The target is a DUF6189 family protein from Actinomycetes, and the stretch shown may be one domain of it: MEIRELAELTGRVIDRVVPRLEARGSAARYAESIRGANRAGEWQIALESLVGVLADEGIAVTADDHRDLTRLFDHFARSRSADVRSRAELGRSDLDKVVVS

The binder is an antibody Fv, a heavy chain variable domain (HC) paired with a light chain one (LC), and it begins as: VH: DVQLQESGPSLVKPSQTLSLTCSVTGDSITIGVWSWIRKFPGNRLEYMGYVNYNGDTVYNPSLKSRISITRDTSKNQYYLDLNSVTTEDTATYYCANLAEGYWGQGTLVTVSA VL: DIVLTQSPATLSVTPGNSVSLSCRASQSVRRFLHWYQQKSHESPRLLIKYASRLESGIPSRFRGRGRGTRFRLSINSVETEDFGMYFCQQDHGLHRTFGGGTKLEIK

A model of the two together, with the target as the first chain:
């Protein structure tokens, strides 16, 4: 996945999904940190935080969003960086727990 | 075999800019996260900031007005500039890739009139 | 910002005894909490990544546990080489931070 495509897909997913966190009092406090990380180009950090909150709070996403998130974590799983790959594995574990509706 | 080596002045006067270089061999700085960390005389560590695999930087908010981290991928080096230093900036400065456990040996920088 | 609070600040122990060091985060860092050791005149050494993953070459007497806001580093049967500073570090939030450290010293 090219860096431009990565940035665009991440941005679209965050724009569609973060409002679900903002609608939940227990999860709303993470929304600005996630958006801030995305604006800084810290896409893996933003996405890790997003899926972690979704899983912990039981917040559902659409099948399309889940598929886009899977594609994003698959991109990080192919990184040459062992740290990036290891974090991607942890993020995929959280994503597998996210409710799809 | 990955090595990180800090270089720069050991003595800086107050109000000047502290400038350090990290030279990296054995790995590319375009992969992973490359950080500057400092240790104060009381053994406290402070994470100063990093440049990531996208080329973007993130800085400790307490330093945000004074810090700049840059890189030169053709030399496989990255840099720390800390402006307007005071004696409170006296510390041992490390470059590091925390995820891989790579650290430089550290360089003591003393800020003194 | 995510503040990491380590306790105790200093822990005195006789070699052969076991210890447990605490790190508490001001908000959840999930599993993104790492432990470092720093001996005098050395660079910090990564011990444990992701709360509980022991790094290659680190003795099995070191164990990490925790998730969210509460983390512990245990050293079973402390050896003389284990004395020094221990730091927790998080990279879950936008800004990476270190804890204030625990000094492990000989009693």

Structures and binding outcomes here all come from computation; nothing has been measured at the bench. Residues are numbered straight along each chain as shown, so the numbers won't match the usual antibody schemes.

The modelled site is mostly helical, with a short loop around target G41 and E42 and another near R80. It mixes three characters. There are acidic residues (E42, E48, D56, D83, D94), two arginines (R80 and R87), and greasy or small patches that include I3, A37, W43 and L90.

In the starting model, HC leans on the E42 loop through its second CDR, where Y50, N54 and V58 all make contact. LC covers the acidic side. Its R30 and R31 form salt bridges with target D94, R30 also pairs with target D56, and K49 pairs with target D83. LC D91 does the reverse, pairing with target R87. Each step below tests a swap against the parent sequence, meaning the best design so far.

## Step 1: LC R30->P

I'm curious, and would appreciate your insight, about whether LC R30->P leaves the target bound more firmly, in the model, than the parent sequence does.

No, less firmly, by prediction. R30 sits in the first light chain CDR, where it forms salt bridges with target D56 and D94, hydrogen-bonds to the backbone of G52 and rests against that glycine. The model can't place P30 reliably. The likely reason is charge: proline has none to offer two acidic partners. The parent sequence stays as it was.

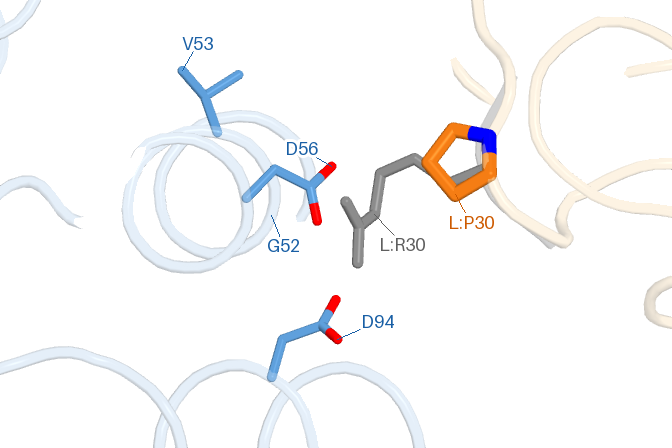
LC R30->P near target G52, V53, D56 and D94, with the old side chain in gray, the new one in orange and the target's residues in blue. Only one of the repeated predictions is pictured each time, with dashes for its possible hydrogen bonds; the text goes by what most predictions agree on, which may be fewer bonds.

## Step 2: HC I31->Q with LC K49->F

Should I expect HC I31->Q together with LC K49->F to leave predicted binding to the target intact, or change it?

Leave it about intact, so the pair isn't carried forward. The contacts move a good deal all the same. HC Q31, in the first CDR, leaves target R80 for I3. LC F49, in the framework, gives up a salt bridge with target D83 and lies against R87 instead. The whole pose shifts: HC Y50 trades E42 for A40, and HC N54 loses W43, while HC V33 and N52 pick up contacts at E42 and A40. Gains and losses seem to balance, but with two swaps at once we can't say what either does alone.

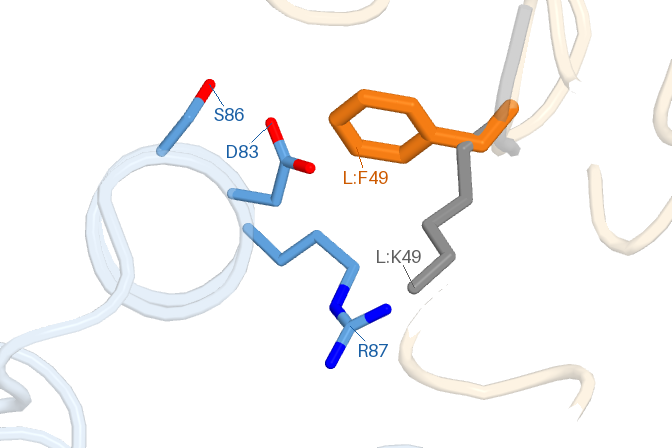
LC K49->F near target D83, S86 and R87.

## Step 3: LC R96->S

Would trading the parent sequence for the LC R96->S variant improve our predicted hit against the target?

No, it's a predicted setback. R96, in the third light chain CDR, makes only slight contact with target I45, and the model has no dependable position for S96. Serine is shorter and uncharged, but so thin a contact doesn't really explain the loss. R96 stays.

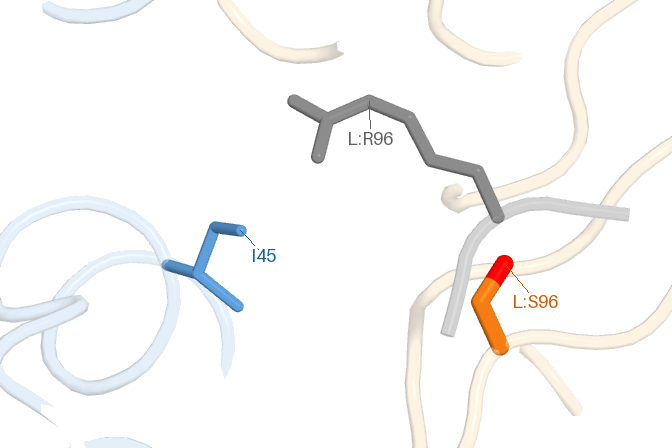
LC R96->S near target I45.

## Step 4: LC L94->I

Would LC L94->I leave the binder binding the target any differently from the parent sequence?

Yes, more strongly, the model says, and the swap joins the parent sequence. Residue 94 is also in the third light chain CDR. L94 rests on target A37, while I94 rests on A40. Both side chains are greasy and equal in size, so the contacts show a small change of neighbor without making clear why it should help.

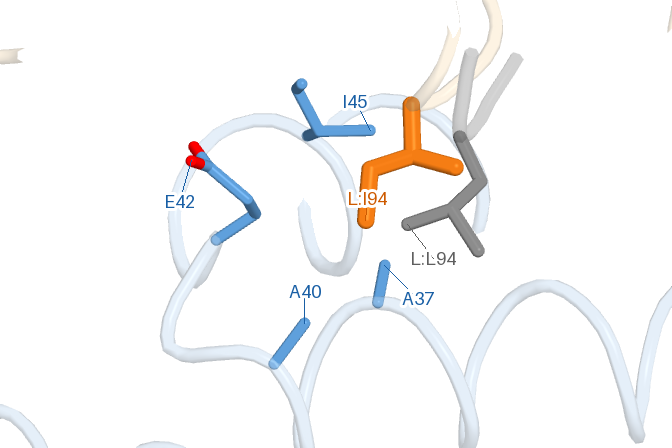
LC L94->I near target A37, A40, E42 and I45.

## Step 5: HC D56->N

I'm curious whether HC D56->N leaves the target bound more firmly than the parent sequence does, at least in prediction.

Yes, more firmly, so N56 is carried forward. This position lies in the second heavy chain CDR. D56 only grazes target G41, whereas the N56 side chain hydrogen-bonds to the backbone of A40. Elsewhere, LC I94 gains a contact with target I45. Dropping a negative charge close to the target's acidic E42 may be part of the benefit.

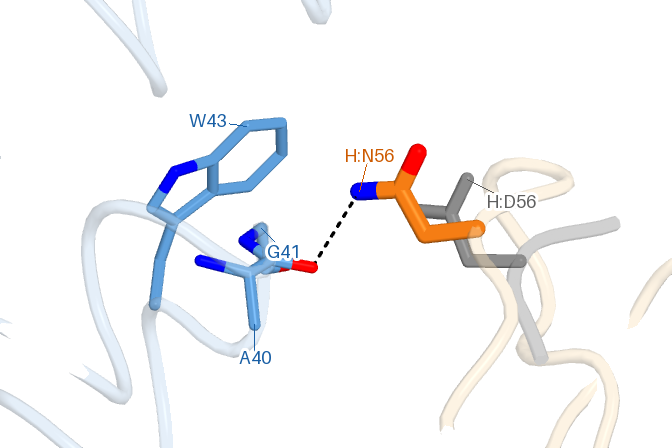
HC D56->N near target A40, G41 and W43.

## Step 6: HC I31->W with HC V58->S

Should I expect HC I31->W plus HC V58->S to leave predicted binding intact, or change it?

Change it, for the worse, and by a large margin. I31 rests on target R80 and S81, but the much bigger W31 keeps only a faint touch on R80. V58, in the second CDR, has a light contact with E42, and S58 has no lasting one. Greasy contact is probably being lost at both places, though the pair can't show which swap costs more. Neither is kept.

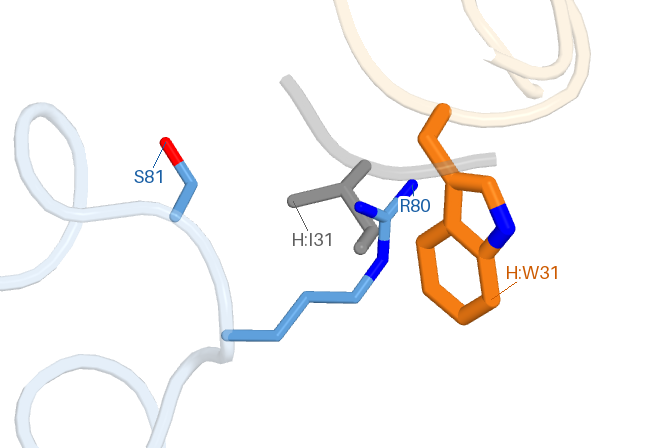
HC I31->W near target R80 and S81.

## Step 7: LC Y50->F

Would swapping the parent sequence for the LC Y50->F variant improve our predicted hit?

No, it's a lateral change, and Y50 stays. In the second light chain CDR, Y50 hydrogen-bonds to target D83 and lies against S86, R87 and L90. F50 loses the hydrogen bond and keeps all the packing. That suggests the aromatic ring does most of the work here, with the hydroxyl adding little.

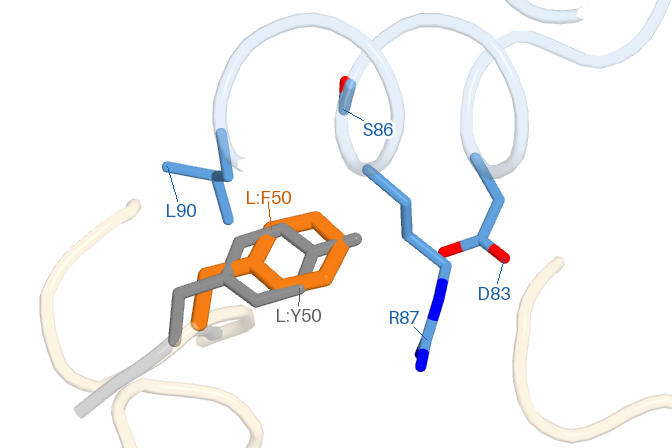
LC Y50->F near target D83, S86, R87 and L90.

## Step 8: HC N54->W

Would HC N54->W leave the binder binding the target any differently from the parent sequence?

Yes, more strongly, in prediction, and W54 is carried forward. N54, in the second heavy chain CDR, makes a hydrogen bond to the backbone of target G41. W54 gives that up and settles against I3, L6, W43 and F76. HC N52 now hydrogen-bonds to the G41 backbone, and HC Y53 reaches V84, while LC R53 loses its hydrogen bond to S86. A large aromatic side chain plausibly suits this greasy patch far better than a small polar one.

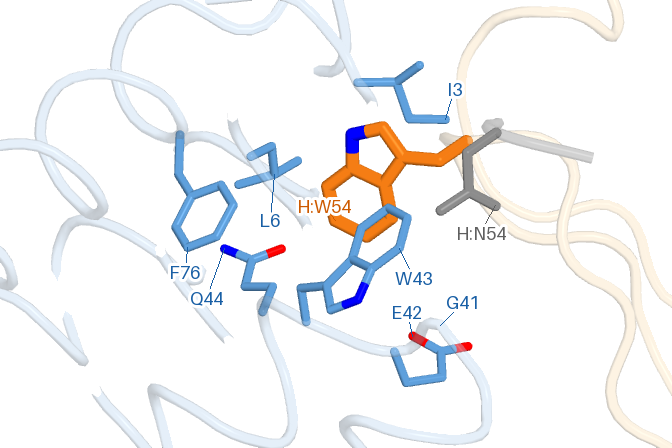
HC N54->W near target I3, L6, G41, E42, W43, Q44 and F76.

## Step 9: LC Y50->W

I'm curious about LC Y50->W: does the model have it holding the target more firmly than the parent sequence does?

No, less firmly. W50 still lies against target S86, R87 and L90 but loses the hydrogen bond to D83. Phenylalanine loses that same bond at no predicted cost, so the bond alone can't account for the drop. Tryptophan's extra bulk is the likelier problem. Y50 stays.

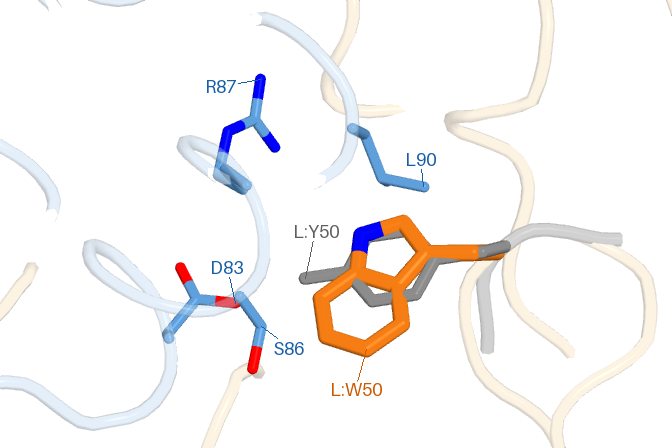
LC Y50->W near target D83, S86, R87 and L90.

## Step 10: LC H92->L

Should I expect LC H92->L to leave predicted binding to the target intact, or change it?

Change it, for the worse. H92, in the third light chain CDR, lightly touches target I45 and S49. L92 touches both just as lightly, along with R87. The one visible loss is at a distance, where HC W54 lets go of F76. These contacts don't give a convincing reason for the result, and H92 is retained.

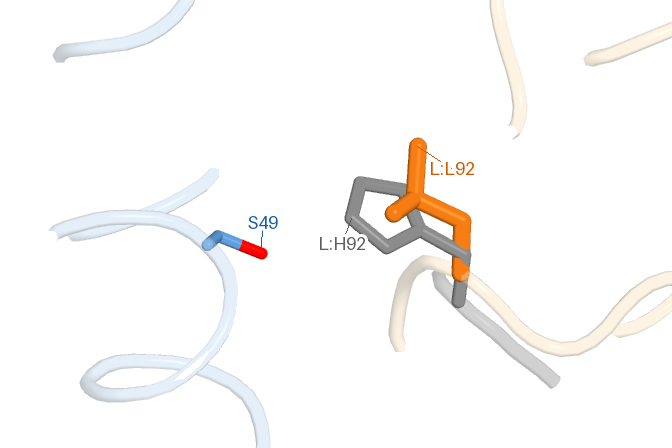
LC H92->L near target S49.

## Step 11: HC N52->S

Would the HC N52->S variant improve our predicted hit over the parent sequence?

No, it's a predicted setback. N52, in the second heavy chain CDR, hydrogen-bonds to the backbone of target G41 and lies against E42. S52 only skims E42. HC N56 gains a hydrogen bond to the A40 backbone, but HC W54 loses I3 and L6, and HC Y53 loses V84. Serine is probably too short to do asparagine's job, so N52 stays.

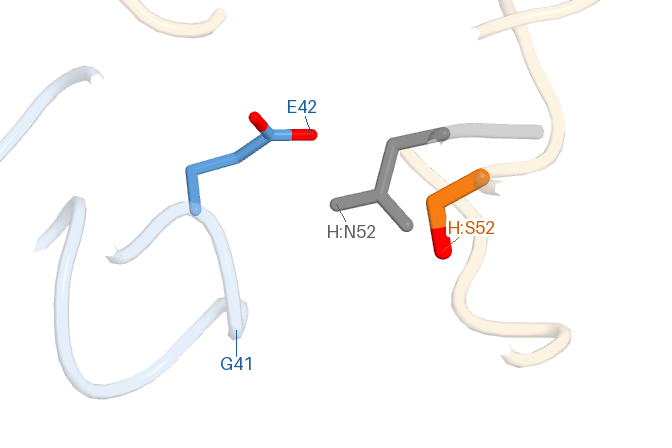
HC N52->S near target G41 and E42.

## Step 12: HC Y50->W with LC Y50->N

Would HC Y50->W and LC Y50->N together leave the binder binding the target any differently from the parent sequence?

Yes, much more weakly, by prediction. HC W50 keeps the hydrogen bond to target E42 but not the packing against it. LC N50 is left with a faint touch on S86, having lost D83, R87 and L90. Losing an aromatic ring on the light chain probably hurts, but the two swaps can't be separated. Both tyrosines remain.

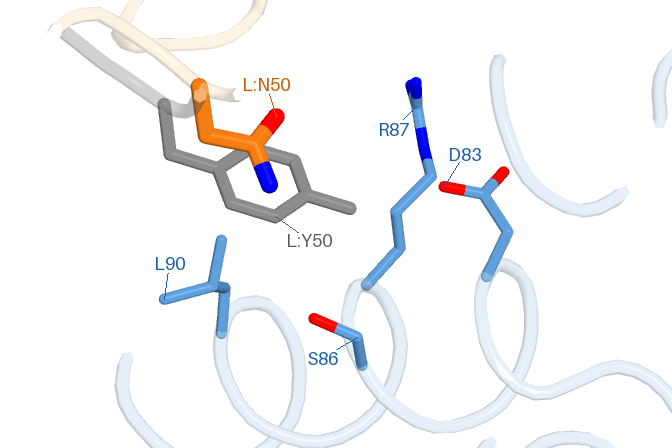
LC Y50->N near target D83, S86, R87 and L90.

## Step 13: HC V58->F

I'm curious whether HC V58->F is predicted to leave the target bound more firmly than the parent sequence does.

No, far less firmly. V58 makes only light contact with target A40 and E42, and F58 holds on to neither. Its neighbors suffer too: HC N52 loses its hydrogen bond to the G41 backbone, Y53 loses V84 and W54 loses F76. Phenylalanine is probably too large for this spot, and V58 stays.

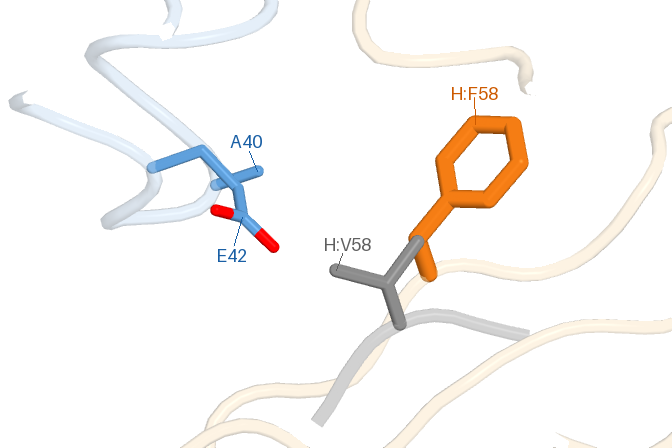
HC V58->F near target A40 and E42.

## Step 14: HC Y50->P

Should I expect HC Y50->P to leave predicted binding intact, or change it?

Change it, for the worse, and heavily. Y50 both hydrogen-bonds to target E42 and lies against it, while P50 has no stable contact at all. The same three neighboring contacts disappear as with F58. Proline has neither the hydroxyl nor the ring of tyrosine, which fits the loss. Y50 stays.

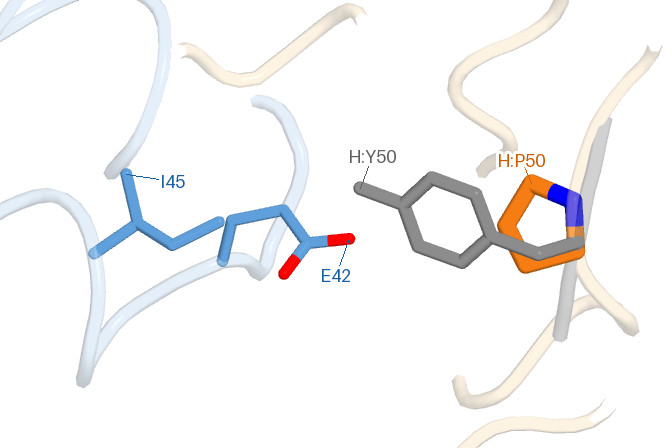
HC Y50->P near target E42 and I45.

## Step 15: HC Y53->S with LC H92->Y

Would swapping the parent sequence for the variant with HC Y53->S and LC H92->Y improve our predicted hit?

Yes, a predicted improvement, and both swaps are carried forward. HC Y53 gives up a hydrogen bond to target D83 and its packing on V84, leaving S53 just brushing V84. LC Y92 now rests squarely on S49, which H92 only touched. The larger aromatic ring may be what pays for the loss, but the pair was never split.

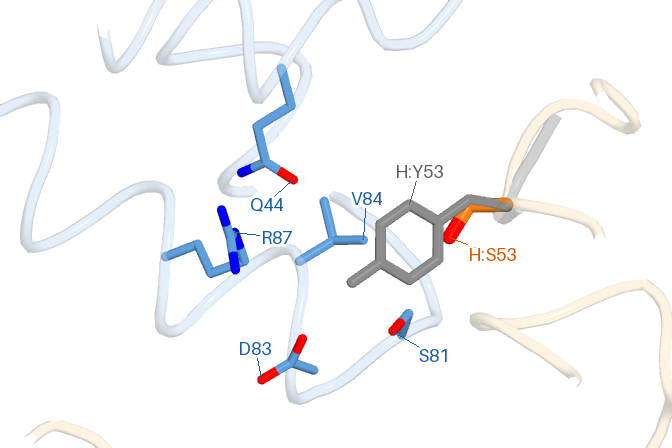
HC Y53->S near target Q44, S81, D83, V84 and R87.

## Where the design ends up

The best design carries HC Y53->S, N54->W and D56->N, plus LC H92->Y and L94->I. It is predicted to bind far more strongly than the starting antibody: VH: DVQLQESGPSLVKPSQTLSLTCSVTGDSITIGVWSWIRKFPGNRLEYMGYVNSWGNTVYNPSLKSRISITRDTSKNQYYLDLNSVTTEDTATYYCANLAEGYWGQGTLVTVSA VL: DIVLTQSPATLSVTPGNSVSLSCRASQSVRRFLHWYQQKSHESPRLLIKYASRLESGIPSRFRGRGRGTRFRLSINSVETEDFGMYFCQQDYGIHRTFGGGTKLEIK

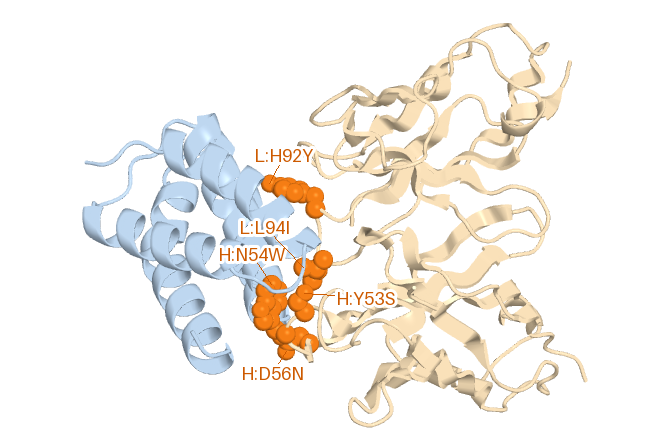
The whole final complex, with the target in pale blue, the binder in pale orange and the side chains that differ from the start as orange spheres.

## What this target wants from a binder

The predictions favor a heavy chain whose second CDR grips the E42 loop and fills the greasy patch beside it. Tryptophan at HC 54 suits that patch of I3, L6, W43 and F76. Asparagine is favored at HC 52 over serine, and at HC 56 over aspartate. Tyrosine at HC 50 holds E42, and proline there is heavily penalized. HC 58 is best left as valine: phenylalanine fails badly, and serine appears only in a poor pair.

On the light chain, the predictions favor a positive charge at position 30, facing target D56 and D94. Arginine also beats serine at 96, and in the final model it forms a salt bridge with E42. Position 50 wants a ring of moderate size, with tyrosine and phenylalanine about equal and tryptophan too much. Isoleucine edges out leucine at 94. Leucine is disfavored at 92, while tyrosine looks promising there, with the caveat that it arrived alongside HC S53.

What to avoid, then, is proline at either contact position where it was tried, extra bulk at HC 58 or LC 50, and giving up charge where the target is acidic. That last point has one soft spot: losing the lysine at LC 49 came out neutral, but only in a pair that shifted the whole pose.